Target, ribonuclease 3 from Alphaproteobacteria (possibly a single domain): MKIKKATSLQTLEDRVGYKFNNPALLKQALTHASSTSKTGEHDNERLEFLGDRVLALLAADALMGAYPDADEGGLATRFNALVRRETCASIAQDIGLGPFLILADSEVRAGGRKKMAILADGCEALMGALYLDGGLSAVGCFFAANWSGRIEDLTTPPQDAKTALQEWSQGQGLPAPYYRVIERQGPDHKPEFRIEVSLPDLASSVGRGASKKVAEREAALAMLVREGVWSKEHLKP

Starting minibinder, 72 residues: MSPREELERIQREFRETEMSAAELRALRRRIRRLMKRAERMIARGEDVEEAQRLFQEAAQLYLAVIRRLGAQ

Predicted starting complex, target first:
Amino acid sequence: MKIKKATSLQTLEDRVGYKFNNPALLKQALTHASSTSKTGEHDNERLEFLGDRVLALLAADALMGAYPDADEGGLATRFNALVRRETCASIAQDIGLGPFLILADSEVRAGGRKKMAILADGCEALMGALYLDGGLSAVGCFFAANWSGRIEDLTTPPQDAKTALQEWSQGQGLPAPYYRVIERQGPDHKPEFRIEVSLPDLASSVGRGASKKVAEREAALAMLVREGVWSKEHLKP
Amino acid sequence: MSPREELERIQREFRETEMSAAELRALRRRIRRLMKRAERMIARGEDVEEAQRLFQEAAQLYLAVIRRLGAQ
Repeated sequence: MKIKKATSLQTLEDRVGYKFNNPALLKQALTHASSTSKTGEHDNERLEFLGDRVLALLAADALMGAYPDADEGGLATRFNALVRRETCASIAQDIGLGPFLILADSEVRAGGRKKMAILADGCEALMGALYLDGGLSAVGCFFAANWSGRIEDLTTPPQDAKTALQEWSQGQGLPAPYYRVIERQGPDHKPEFRIEVSLPDLASSVGRGASKKVAEREAALAMLVREGVWSKEHLKP
Repeated sequence: MSPREELERIQREFRETEMSAAELRALRRRIRRLMKRAERMIARGEDVEEAQRLFQEAAQLYLAVIRRLGAQ
């Protein structure tokens, strides 16, 4: 009974939060190379080029303010999480970009409207188009609306502390870190573990947790911060 | 206070008051709470068009606030 115009460009503009002054830019952003390879029409590749750089600028700028205590490494890890293909594809999925893409029929039959690479490229191309049509204000609003939650979720860099300590020790020419349970307390259904991590000629560090895995990660975290490998932003308040 | 009224109050504070880093961090937290409230309204089907506009405006303000923090 319901008739929906799910693919009208106004629907996409409403989800994006911006109405294009030049609709040709929006159409170009939606135009995959498969649909234009024989016609010479402009596809979205130039807009993707621009949008990649616009996204990089906006992400880096936001991280400077959101994580003022992070060192360059902590910023870089967060930056990569914000701008990688998987993130751009996820944003494209959230705004329902796939149905609006202009693809060759063969690409549509191959599932192109749902392909991660096509969706990610389309997201960046859309950002390039937003920038050209409405400047940093327009693309900044789109970025803020879609990335702000992701920025806030990066309070701890997305690298595992045990992995980082192992990589650091190998880089120092040291053996793999050694973990040992030094105490277990509490009833079986609510245990607390204390785990010590050791490396040659370094003071050990201790972590606590409700499982061995958690306690090991806390021990590794403590050592990474003490040794200056990670900034103190990684410590719990 | 309504979410719209809270947003307008935050906008006035940001525009009309010279703010320390600590005050800007507090404002950032208020904006994020407002954005989450708008998301819950959308999920519940409560005043969806207004909640969407509120979310977009709050997101813009969020970006402006963290930029000012980064400049300090």

The site was a mostly helical face of the target, rich in alanine and glycine and bordered by acidic residues. Every structure and binding effect described here was inferred by computation, and none was observed in an experiment.

The starting binder met this face with its second and third helices. Along helix 3, F55, A59, Q60 and L63 covered the target's G140, C141, A144 and A145, while I66 lay over the target's A62 and G65. Polar contacts surrounded this shallow patch. The binder's R67 formed a salt bridge with the target's D61, and its R28, R32 and Y62 gathered around the target's S148 and E152. This design was the first template, and each mutant was compared with the template of the moment, the best design up to then.

The first mutant, E39K, was predicted to be harmful. The binder's E39, on helix 2, had no persistent contact with the target, and with lysine there the complex could not be placed reliably. The contacts offered no explanation, and the template was kept.

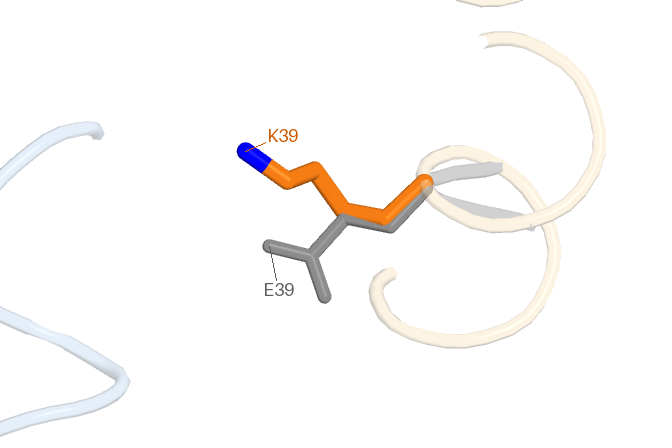
E39K overlaid on the template's pose, with the old side chain gray and the new one orange; target residues, blue in these close-ups, are too distant to appear here. Here and below, any dashes link polar atoms that lie close in one sampled model; some don't hold up in repeat predictions, and the text doesn't count them.

Q56R, on helix 3, left predicted affinity about where it was. The glutamine had only grazed the target's V16, G17 and A145, and the arginine grazed D14 and A145. It approached an acidic group without forming a salt bridge, and it was not adopted.

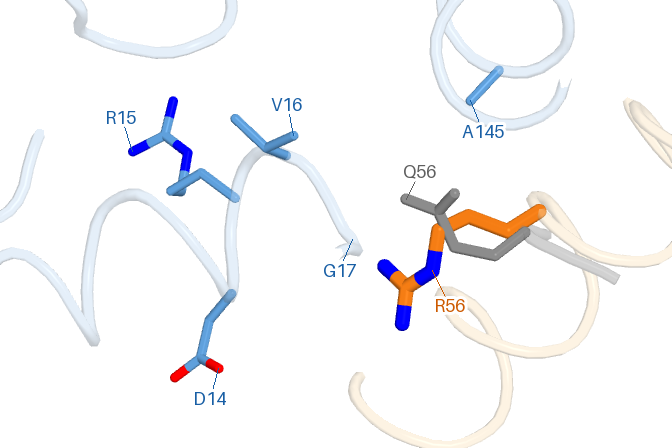
Q56R with the target's D14, R15, V16, G17 and A145.

With R28K, Y62L and L63I together, predicted affinity fell sharply. The binder's R28 had hydrogen-bonded to the backbone of the target's A66 and paired with E152, Y62 had rested on S148 and hydrogen-bonded to E152, and L63 had covered G140 and A144. The mutant had no dependable pose and was dropped. Lysine has fewer hydrogen-bond donors than arginine, leucine lacks tyrosine's ring and hydroxyl, and isoleucine branches closer to the backbone than leucine. Any of these differences could have mattered.

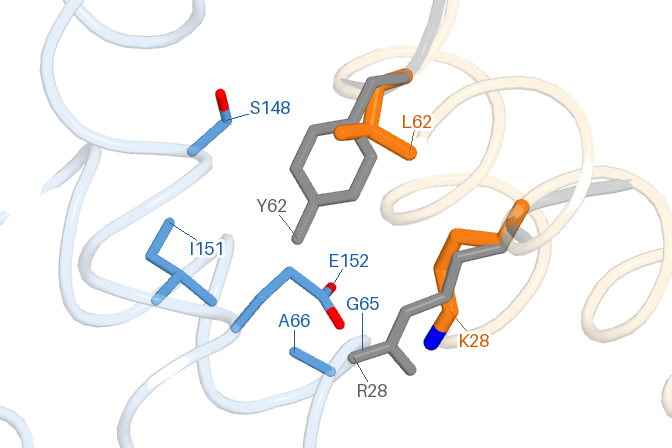
R28K and Y62L overlaid on the template's pose, with the target's G65, A66, S148, I151 and E152.

Q52R was predicted to be harmless but no improvement. The binder's Q52, early in helix 3, had made no lasting contact, and the longer arginine only just reached the target's D14. The charges were complementary, but the contact was probably too marginal to count. The template stayed the same.

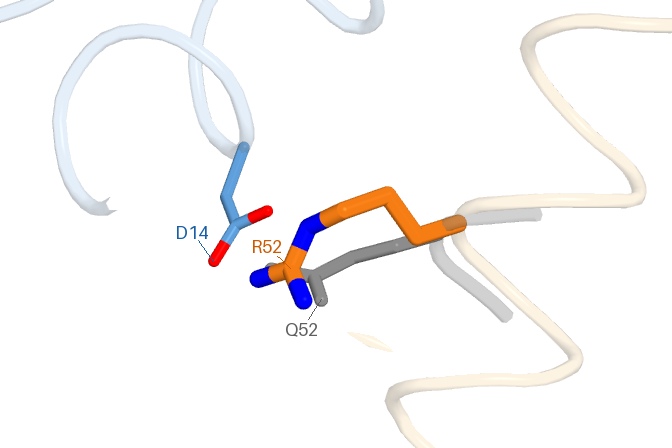
Q52R beside the target's D14.

A43R likewise made no appreciable difference to predicted affinity. At this position near the end of the binder's helix 2, neither alanine nor arginine engaged the target steadily, and the substitution was set aside.

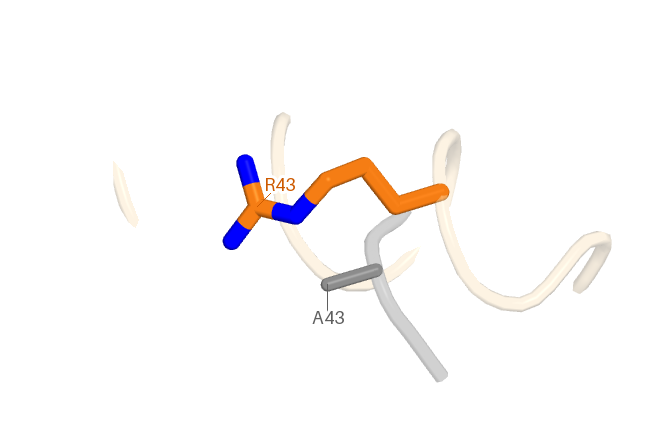
A43R, with no target residue near enough to be drawn.

Predicted affinity rose with R28M. Methionine gave up the arginine's salt bridge to the target's E152 and its hydrogen bond to A66, and simply leaned against E152. The pose shifted, and other binder residues took over both jobs: R25 bonded to the backbone of A66, while R32 paired with E152 and settled against G149. The binder's A59 lost contact with the target's A144. The gain may therefore have come from the whole arrangement, with a flexible, uncharged side chain letting the neighboring arginines find better positions. This mutant became the template.

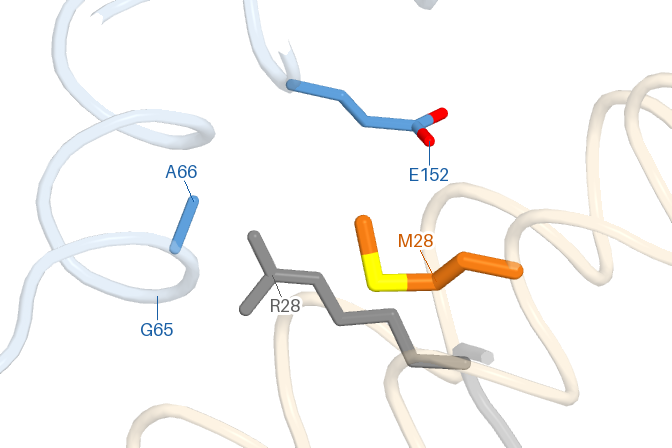
R28M with the target's G65, A66 and E152.

The combination of R29K, A43R and Q56R was predicted to be helpful, although the contacts did not show why. Binder position 29 brushed the target's E152 before and after, position 56 similarly brushed C141, and position 43 remained unengaged. A43R and Q56R had each been neutral on the starting design, but the pose had since moved, so R29K could not be credited by elimination. The added positive charge may have suited the site's acidic border. All three were carried forward.

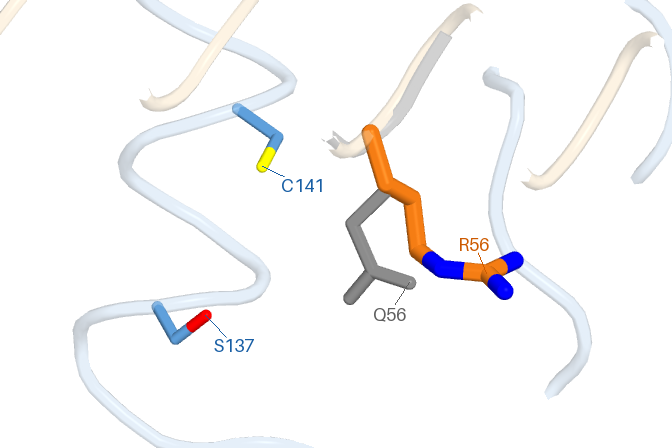
Q56R with the target's S137 and C141.

F55L gave a higher predicted affinity. The phenylalanine, on helix 3, had pressed against the target's G17 and A145, whereas leucine made only light contact with A145. Elsewhere, the binder's Q52 gained a hydrogen bond to the target's D14, R43 gained one to the backbone of D94, and Y62 came to rest against E152. Perhaps the bulky ring had been propping the binder away from a surface with little room for it. L55 joined the template.

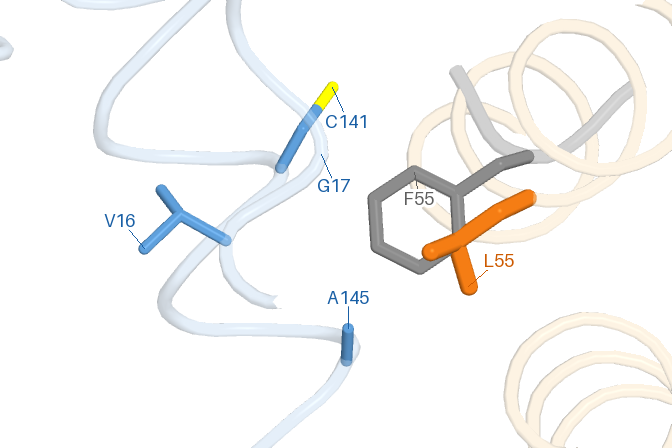
F55L with the target's V16, G17, C141 and A145.

R32W, Q52M and I66W together were predicted to be very harmful, and no trustworthy pose emerged. In the template, R32 had lain along the target's S148 and G149, Q52 had hydrogen-bonded to D14, and I66 had fitted over A62 and G65. Methionine could not supply that hydrogen bond, and either tryptophan may have been too large for such close packing against small residues. The three effects could not be separated, and none of the substitutions was kept.

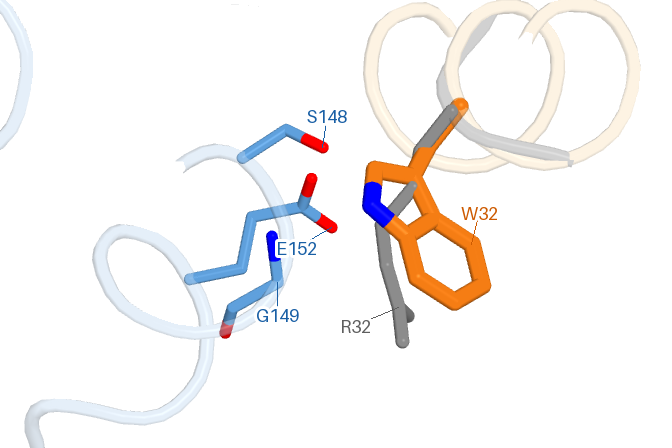
R32W overlaid on the template's pose, with the target's S148, G149 and E152.

L27M was predicted to be neutral. Neither side chain at this helix 2 position held a contact with the target. A salt bridge between the binder's R32 and the target's E152 reappeared in the model, but brought no clear benefit, and the template kept its leucine.

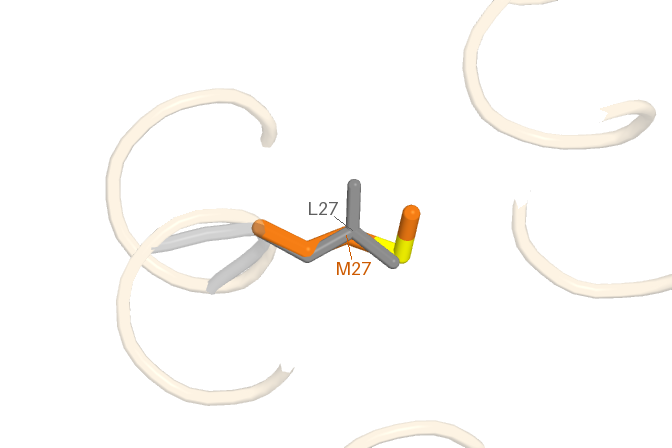
L27M, with no target residue within drawing distance.

Q52R, tried on the current template, again left predicted affinity essentially unchanged. This time the arginine did form a salt bridge with the target's D14, but glutamine had already been hydrogen-bonding to that residue. Exchanging one polar contact for another apparently gained little, and the template was retained.

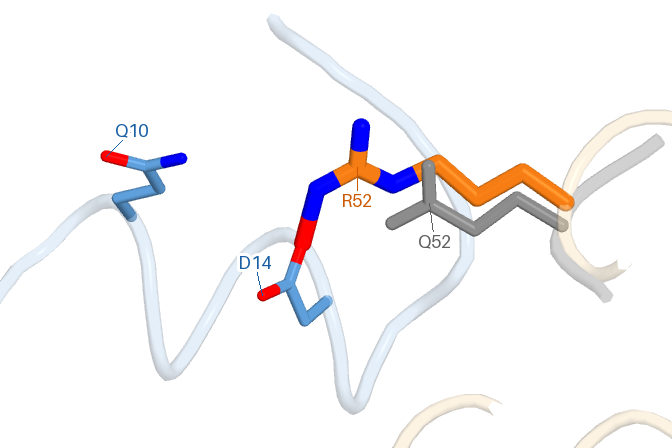
Q52R with the target's Q10 and D14.

Predicted affinity was much lower for the mutant carrying M35L, R43H and L63S, whose position on the target could not be determined with confidence. The binder's M35 had covered the target's A144 and A145, and L63 had covered G140 and A144. R43 had bonded to the backbone of D94, while sitting near the like charge of the target's R15. Two substitutions thus altered the central nonpolar patch, with serine removing most of a leucine's bulk. That was a plausible cause, though the loss of R43 could also have contributed. The mutant was discarded.

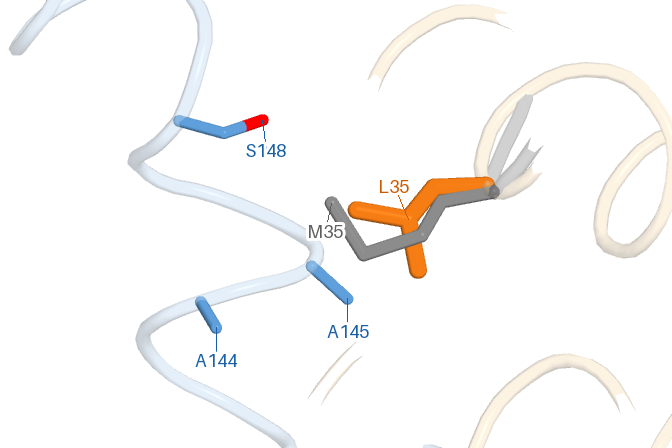
M35L overlaid on the template's pose, with the target's A144, A145 and S148.

When E39K, Q52R and Q60E were introduced together, predicted affinity rose. The binder's E39 had only skimmed the target's A145, but K39 donated a hydrogen bond to its backbone. R52 formed the salt bridge with D14 and also lay against the target's G17 and K19, despite the lysine's like charge. E60 touched C141 as the glutamine had. The binder's I42, V48 and L55 gained packing against the target's R15, D14 and A145, respectively, while R43 let go of D94.

Q52R alone had been neutral on this same template, so the gain seemed to need at least one of the other two substitutions. E39K had been predicted to harm the starting design, where position 39 made no steady contact, which suggested that its effect depended on its surroundings. All three entered the template.

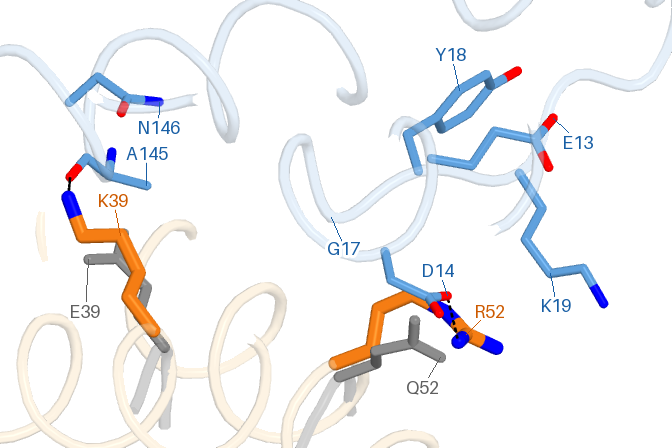
Q52R and E39K with the target's E13, D14, G17, Y18, K19, A145 and N146.

R25L, K29H and K39L in combination lowered predicted affinity. L25 lost the arginine's hydrogen bond to the backbone of the target's A66. L39 lost the lysine's bond to A145 and only glanced off that residue and the stretch from D14 to G17. H29 did gain a hydrogen bond to the target's E152, R43 found the backbone of R15, and L55 added contacts with G17 and C141. However, the binder's I42, V48 and R52 each lost packing around the target's D14 to G17. The two lost backbone bonds may have outweighed the gains, though neither was tested alone. The template stood.

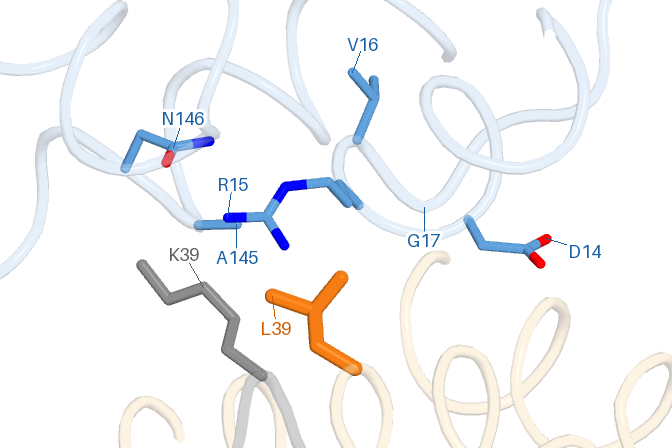
K39L with the target's D14, R15, V16, G17, A145 and N146.

G70F, near the binder's C terminus, was predicted to be harmful. The glycine had made a backbone-to-backbone hydrogen bond with the target's G65. Phenylalanine packed against M64 and G65, but that bond was gone, probably because the side chain prevented so close an approach. The binder's Y62 gained contact with the target's A144, while its E49 came near the like-charged D14. The template kept its glycine.

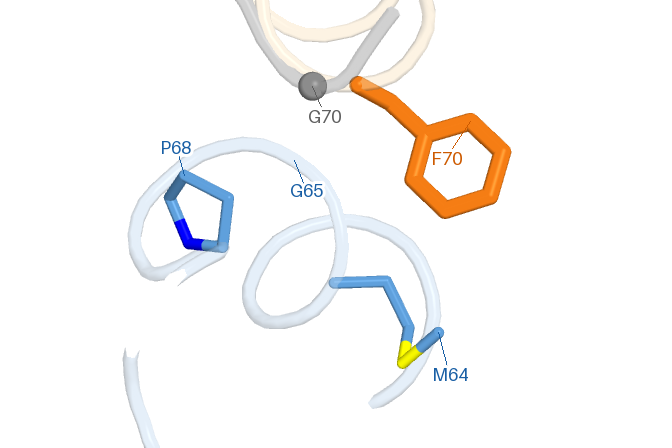
G70F with the target's M64, G65 and P68.

The best design overall therefore carried R28M, R29K, E39K, A43R, Q52R, F55L, Q56R and Q60E. Its predicted affinity was far higher than that of the starting binder, and its interface was modelled with confidence.

Final design: MSPREELERIQREFRETEMSAAELRALMKRIRRLMKRAKRMIRRGEDVEEARRLLREAAELYLAVIRRLGAQ

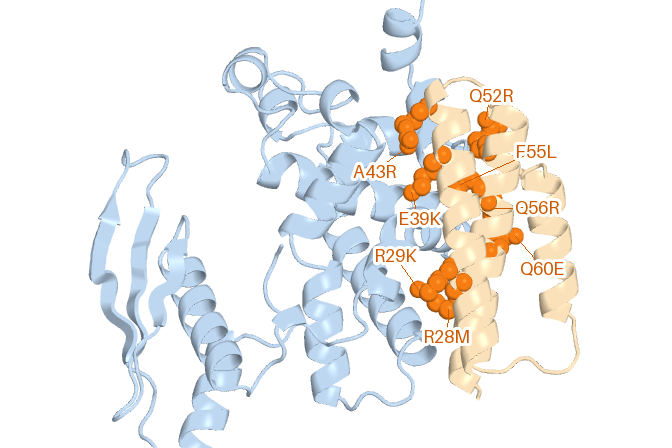
The whole final complex, with the target pale blue, the binder pale orange and the side chains that differ from the start shown as orange spheres.

For this target, the predictions favored medium-sized nonpolar side chains over the shallow center. The binder's M35, L55 and L63 covered the target's G140, A144 and A145, A59 and E60 lay against C141, and I66 and L69 covered A62, G65 and A66. Leucine was preferred to phenylalanine at binder position 55, and glycine at 70 allowed the backbones to meet. Near the target's S148 and E152, the favored arrangement was an uncharged M28 beside R32, with Y62 providing both a ring and hydrogen bonds.

Around the rim, the models favored long, basic side chains with a definite partner: R25 and K39 for the backbone of the target's A66 and A145, R52 for D14, R56 for S137 and R67 for D61. The binder's I42 and V48 added packing at the target's D14 and R15. Much of this support came from combined substitutions or untested contacts, and no arginine added on its own raised predicted affinity. The predictions argued against bulky aromatics where the binder lay close to the target and, less directly, against disturbing L63 and its neighbors in the interface or replacing the backbone-bonding side chains with leucine.